User: The target is a bacterial DUF3788 domain-containing protein: MNWNELFSVNQQPTYEEIKEFIGQGEPFWSELLSYIDFRYQVQPKMSYSKCSAQPGWNVKYQKSGKSLCTLYPMEGYFIALIVVGAKEEEEVEMALGTFTPYVQNLYRKTSCSCGGRWLMIEARDKSVLDDIKNLIAIRVKPKK

The starting design is a 64-residue minibinder: EPRLTEDELEEVLDMLKLYADANDQDYRQVPDSGIREVIEFFFRMNGMPTYSEADFEAFLAFIQ

The predicted pose of the binder on its target:
């Protein structure tokens, strides 16, 4: 059963229910949420999307009006949406060789449209999770 | 002519906020060309035919 079928617009999941759905991806989800809480001290918000590309409940993080990421629960993993806009582009491209081959290829294949590159990153392992953290840090510098 | 539902209008607004954030803008100051770009992106992501002027006008009214 798809995520949006398990939890309809009137049935917001708990974070424990999200972790149960994500399954083996849960350690990376939990680590990211803890990282954002510790380094940025912001509360997430859940939103429901009817958009056919990524339907269902998602988790949004913002700091001072700027998006850090949007997180989409998937079976076995999650997707992190991070938008690379004009002000981040140079820094991301200078660091591109330090990212995993997966993220490098995703960046190159993602066209710059609708104000920037909308990176839909599949978080399936620790090295990709570290890339996600680094991309968030390029968008908004964390508290030290 | 087709009209976006209220839920779809809210989703387009969320996308407009991300668009504006990516360009260091307040979404209320995004020009019509940028708003049209966001609406077209939403329609494309959902496999919908090209948006109409009625869709654009409905969205502008929604965010007033």
């Amino acid at each position: 059963m798809n995520w949006n079928e398990l939890f309809s617009v009137n049935q917001q999941p708990t974070y424990e229910e999200i972790k149960e759905f994500i399954g083996q991806g849960e350690p990376f989800w939990s680590e990211l949420l803890s990282y954002i809480d510790f380094r940025y001290q912001v509360q997430p918000k859940m939103s429901y999307s009817k958009c056919s590309a990524q339907p269902g409940w998602n988790v949004k993080y913002q700091k001072s009006g700027k998006s850090l990421c949007t997180l989409y629960p998937m079976e076995g993993y999650f997707i992190a949406l991070i938008v690379v806009g004009a002000k981040e582009e140079e820094e991301v491209e200078m660091a591109l060789g330090t990212f995993t081959p997966y993220v490098q290829n995703l960046y190159r294949k993602t066209s710059c449209s609708c104000g920037g590159r909308w990176l839909m990153i599949e978080a399936r392992d620790k090295s990709v999770l570290d890339d996600i953290k680094n991309l968030i840090a390029i968008r908004v510098k964390p508290k030290k | 002519e087709p009209r976006l539902t209220e839920d779809e209008l809210e989703e387009v607004l969320d996308m407009l906020k991300l668009y504006a954030d990516a360009n260091d803008q307040d979404y209320r100051q995004v020009p019509d060309s940028g708003i049209r770009e966001v609406i077209e992106f939403f329609f494309r992501m959902n496999g919908m035919p090209t948006y109409s002027e009625a869709d654009f006008e409905a969205f502008l009214a929604f965010i007033q």

Where does it sit?

Reply: Its first two helices lie against the target loops at Ser49 to Ser52 and Cys114 to Gly115, and against Trp118 on a strand. Its acidic side chains pair with the target's Lys50, Lys66, Lys87 and Arg139. All structures and binding changes here are predictions, not measurements. Each step mutates the parent, meaning the best binder so far.

User: Is the D7E+Y19N variant worse at binding the target than the parent?

Reply: Yes, it is predicted to be worse. In the parent's first helix, Asp7 forms a salt bridge with target Lys50, and Tyr19 rests on target Cys114 and Gly115. The variant cannot be placed reliably. Losing the aromatic ring may matter, but the two mutations cannot be separated.

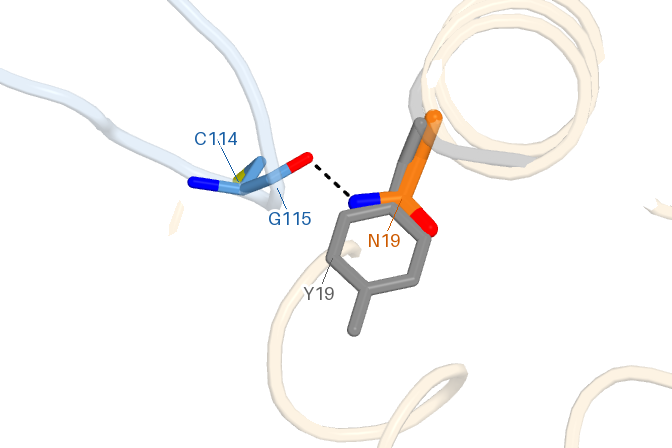
Y19N beside target Cys114 and Gly115, with the old side chain gray, the new one orange and target residues blue. Only one of the repeated predictions is pictured each time, with dashes for its possible hydrogen bonds; the text counts only contacts that most of the models share.

User: Would D21P+E37F be a step backward?

Reply: Yes, predicted binding worsens greatly. The parent's Asp21 pairs with target Arg139, touches Lys66 and hydrogen-bonds to the Ser67 backbone. Its Glu37, in the second helix, bonds to the target's Cys114 backbone. The new contacts are uncertain, but both carboxylates are gone, and proline may distort the first helix.

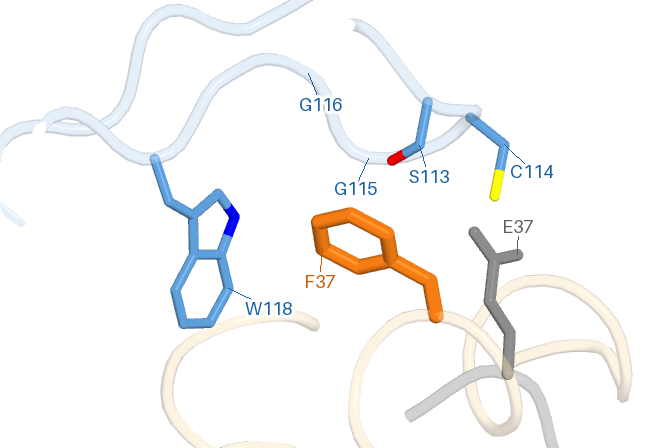
E37F beside target Ser113 to Gly116 and Trp118.

User: Does D7Y+D24L bind less or more avidly than the parent?

Reply: Less avidly, by prediction. The binder gives up Asp7, which pairs with target Lys50, and the loop residue Asp24, which pairs with target Lys66 and Lys87. No dependable arrangement emerges, so poorer charge matching is only a plausible explanation.

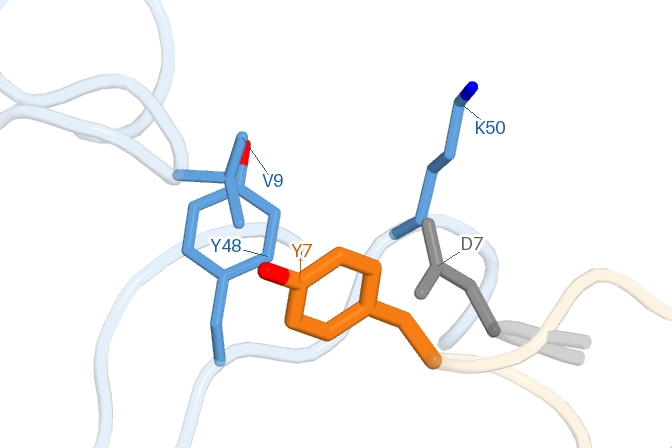
D7Y with target Val9, Tyr48 and Lys50.

User: Characterise the binding outcome of E11R+D24E.

Reply: Severely impaired binding is predicted. The parent's Glu11, in the first helix, hydrogen-bonds to target Ser49 and the backbone of Lys50 and Cys51. Arginine cannot accept such bonds, whereas glutamate at 24 keeps its charge. That makes E11R the likelier cause, though the variant's placement is unresolved.

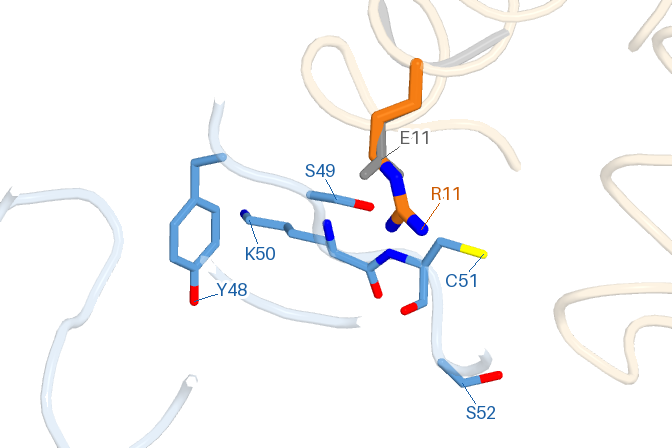
E11R laid onto the parent's pose, beside target Tyr48 to Ser52.

User: Is this binder improved by D7Y+D21L?

Reply: It appears not; computed binding worsens sharply. Binder Asp7 and Asp21 give way to uncharged residues that cannot form salt bridges with target Lys50 and Arg139. A leucine side chain also cannot bond to the Ser67 backbone. These losses may explain it, but there is no trustworthy structure to check.

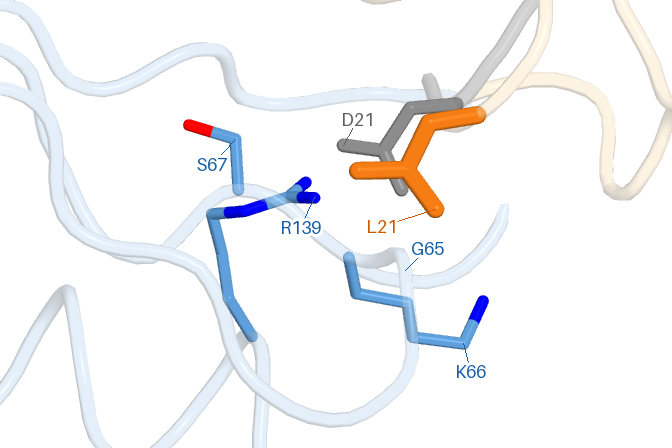
D21L laid onto the parent's pose, near target Lys66, Ser67 and Arg139.

User: Is E1G+E11D worse at binding than the parent?

Reply: No, it is predicted to be better, and becomes the parent. Binder position 1 makes no lasting contact either way. Asp11 keeps the hydrogen bonds to target Ser49, Lys50 and Cys51, while no longer pressing against Cys51. The shorter acid may hold those bonds with less flexibility to lose, although E1G could contribute.

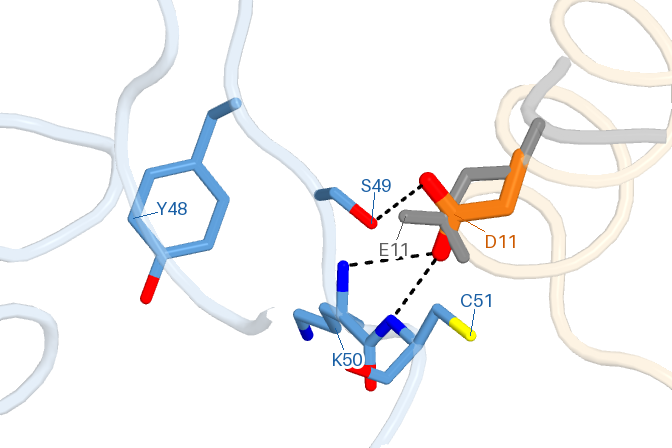
E11D beside target Tyr48 to Cys51.

User: Would V38S set the binder back?

Reply: Yes, modelled binding worsens. Val38, in the binder's second helix, sits against target Cys114, which serine only grazes. A nonpolar neighbour probably suits that cysteine better than a small hydroxyl group does.

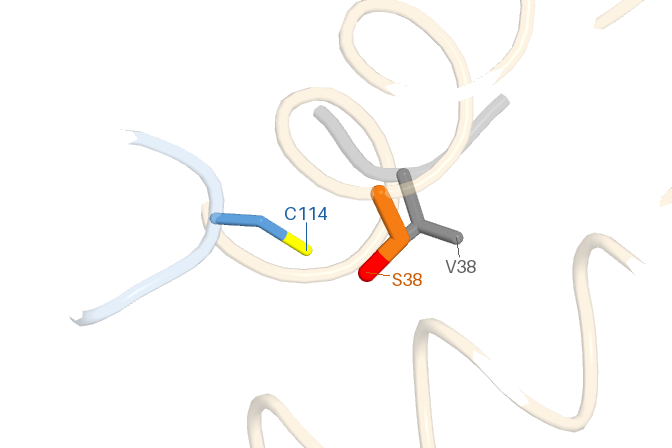
V38S next to target Cys114.

User: Does D11T+L18F bind less or more avidly?

Reply: Far less avidly, the prediction says, and with no reliable placement. Threonine removes the binder carboxylate that holds the target's Ser49 loop. Leu18, in the first helix, fits against target Val83 and Trp118, where phenylalanine may be too bulky. Either mutation could be responsible.

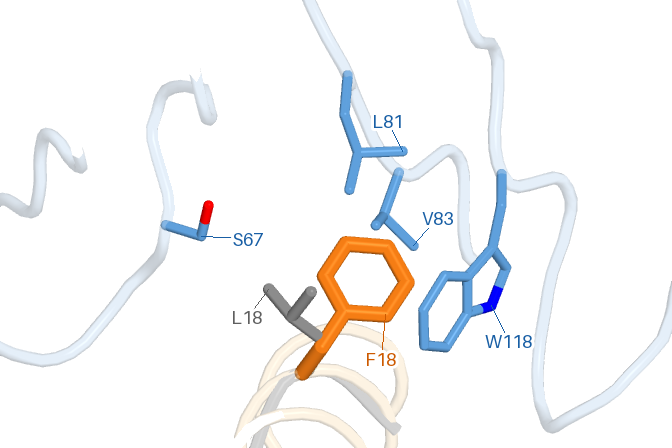
L18F laid onto the parent's pose, among target Ser67, Leu81, Val83 and Trp118.

User: What is the binding outcome of D21H?

Reply: Impaired binding is expected. His21 keeps none of the aspartate's contacts with target Lys66, Ser67 and Arg139, and the binder shifts. Its Thr5 and Asp7 now bond to the target's Tyr48 backbone, while Asp7 leaves target Lys50 and Asp11 loses its bond to Ser49. This suggests that Asp21 helps position the whole helix.

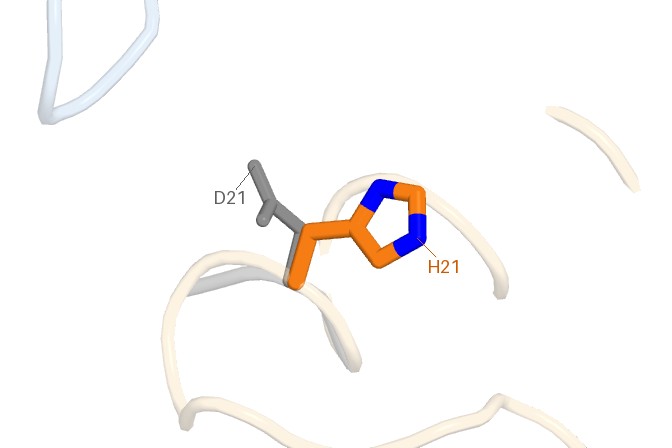
D21H with the old binder laid onto the new pose and no target residue close enough to draw.

User: Does A22G+M45A improve the binder?

Reply: It appears not; predicted binding worsens. Binder Ala22 and Met45, in the first and second helices, only brush the target. Gly22 gains a backbone hydrogen bond with target Ala86, and Ala45 one with Ser52, but binder Asp24 loses its bridge to target Lys66. The contacts do not clearly explain the decline; glycine may destabilise the helix.

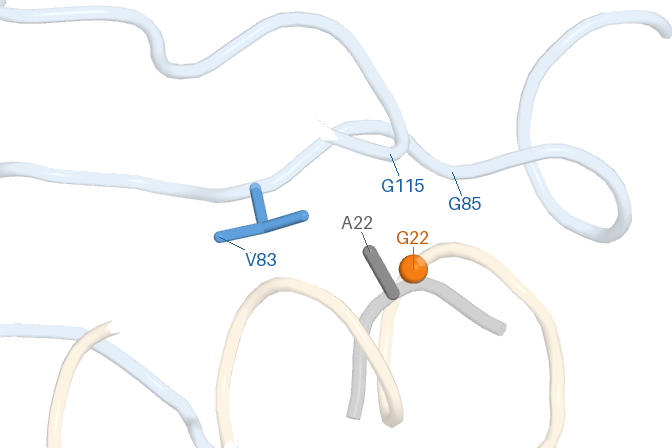
A22G near target Val83, Gly85 and Gly115.

User: Is N23K worse at binding than the parent?

Reply: No, it is computed to be better, and is carried forward. At the first helix's end, Asn23 scarcely reaches target Gly115, whereas Lys23 settles against it, as does binder Ala22. This closer fit seems to outweigh losing the Asp24 bridge to target Lys66 and the Glu37 contacts with target Cys114.

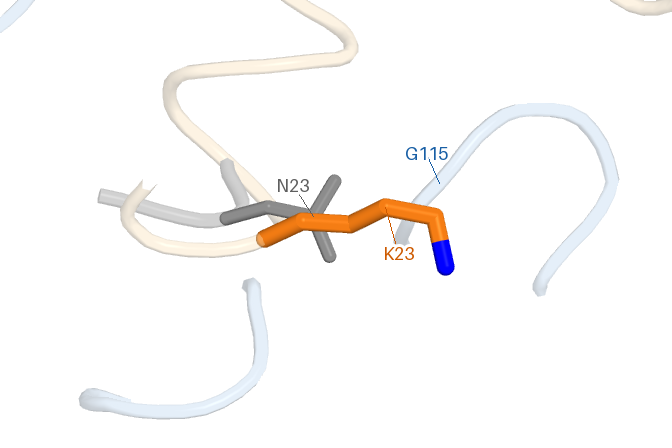
N23K beside target Gly115.

User: Would N46F be a step backward?

Reply: Yes, binding is predicted to worsen. Asn46, in the second helix, touches target Cys51 and hydrogen-bonds to the backbone and side chain of Ser52. Phenylalanine touches both residues but cannot make those bonds, a likely cost. Binder Asp7 also loses its bridge to target Lys50, and Asp11 its bond to Ser49.

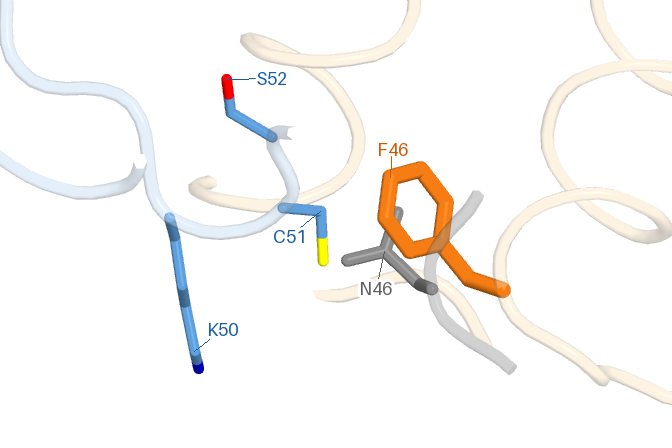
N46F with target Lys50, Cys51 and Ser52.

User: Does N46T bind less or more avidly than the parent?

Reply: Less avidly, as modelled. Threonine is polar, yet it makes neither bond to target Ser52 and hardly meets Cys51. The reach and geometry of asparagine's amide seem to matter, beyond polarity alone.

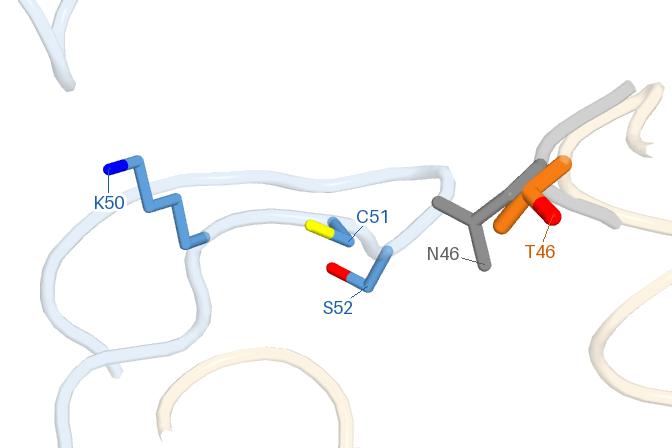
N46T with target Lys50, Cys51 and Ser52.

User: Characterise the outcome of Y19W.

Reply: Predicted binding is impaired. Tryptophan lies against target Cys114 and Gly115 just as tyrosine does, so the contacts leave the difference unexplained.

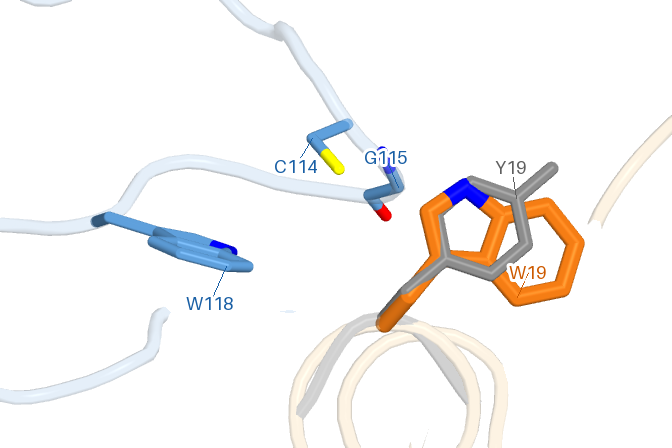
Y19W beside target Cys114, Gly115 and Trp118.

User: Is the binder improved by M15F?

Reply: It appears so in the prediction, and this becomes the parent. Both side chains reach from the first helix to target Trp118, but a rigid aromatic ring may fit the indole better. Binder Phe41 gains contact with target Ser113 and Trp118, and Asp24 regains its bridge to Lys66, while binder Val38 leaves target Cys114.

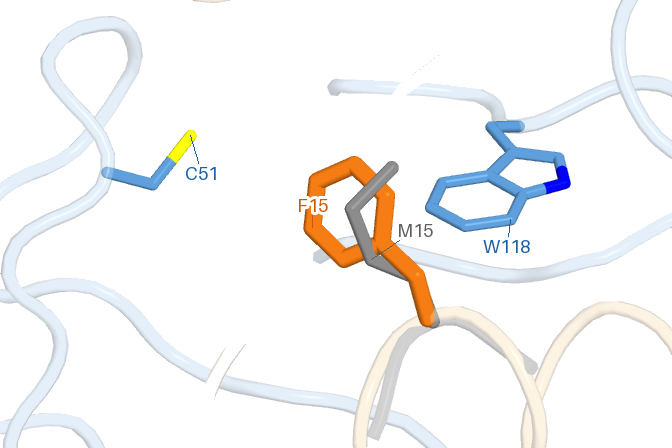
M15F with target Cys51 and Trp118.

User: Is D11P+F15L worse at binding than the parent?

Reply: Yes, it is predicted to be much worse. Pro11 loses the aspartate's hydrogen bonds and merely skims target Lys50, while Leu15 still meets Trp118. Binder Asp14, Leu18 and Asp24 lose links to target Lys60, Val83 and Lys66, respectively. Proline, which also disrupts helices, is the likelier cause, though its effect is not isolated.

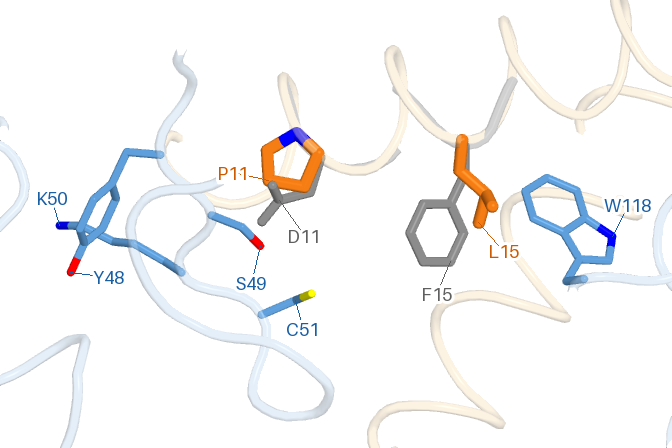
D11P+F15L beside target Tyr48 to Cys51 and Trp118.

User: Would F41W+N46A be a step backward?

Reply: Yes, computed binding worsens greatly. In the second helix, Trp41 keeps contact with target Cys114 and Trp118 but loses Ser113, and Ala46 no longer holds Cys51 or Ser52. Binder Leu18 also leaves target Val83. Losing the Ser52 bonds fits the other results at 46, though tryptophan's bulk may add to the cost.

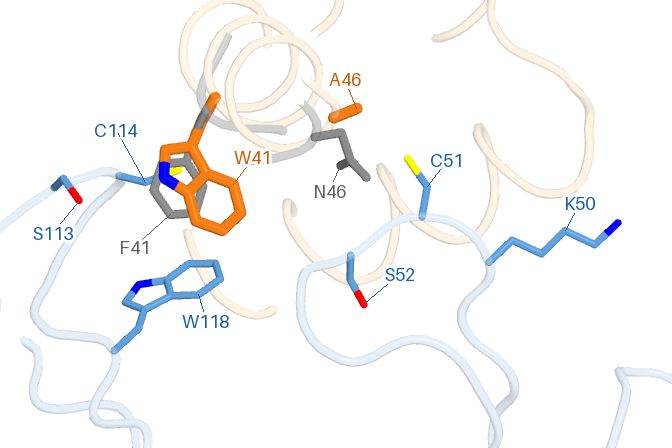
F41W+N46A with target Lys50 to Ser52, Ser113, Cys114 and Trp118.

User: Does E8L+E10K bind less or more avidly than the parent?

Reply: More avidly, by prediction, and both mutations are kept. Neither glutamate in the first helix has a lasting target contact. Leu8 now lies against target Lys50, perhaps along its hydrocarbon stem, while Lys10 stays free and binder Asp24 loses its bridge to target Lys66. The new contact may explain the gain, but neither mutation is tested alone.

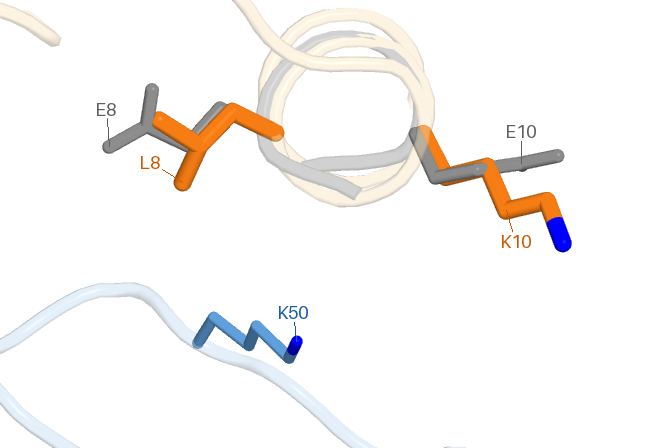
E8L+E10K near target Lys50.

User: Which design is best overall?

Reply: The one carrying E1G+E8L+E10K+E11D+M15F+N23K. It is predicted to bind far better than the start, with a confidently modelled interface.

Its sequence is: GPRLTEDLLKDVLDFLKLYADAKDQDYRQVPDSGIREVIEFFFRMNGMPTYSEADFEAFLAFIQ

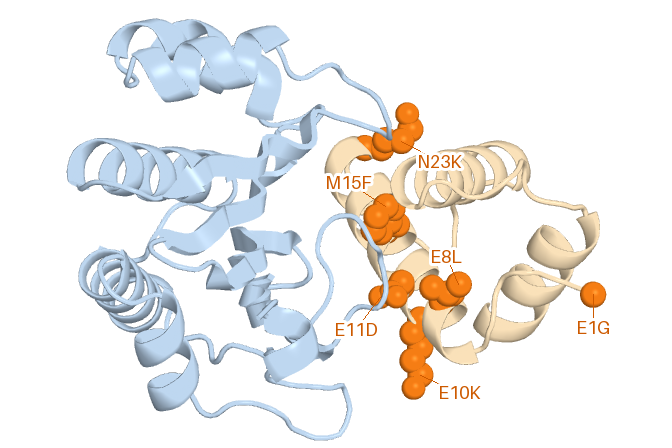
The final complex, with the target pale blue, the binder pale orange and side chains that differ from the start as orange spheres.

User: What does this target want from a binder?

Reply: The predictions favor short, precisely placed polar groups at three binder positions: Asp11 for the target's Ser49 to Cys51 loop, Asp21 for Lys66, Ser67 and Arg139, and Asn46 for Ser52. Binder Asp7 and Asp14 add salt bridges to target Lys50 and Lys60, whereas the bridge from Asp24 to target Lys66 seems dispensable.

They also favor a fitted nonpolar surface: binder Phe15, Leu18 and Phe41 around target Trp118, Tyr19 and Lys23 against the target's Cys114 to Gly115 loop, and possibly Leu8 against target Lys50.

They argue against replacing Asp21 or Asn46, enlarging Tyr19 to tryptophan, or putting serine at 38. With less certainty, because the mutations come in pairs, they also disfavor losing the acid at 11, adding bulk at 18 or 41, and putting proline or glycine in the first helix.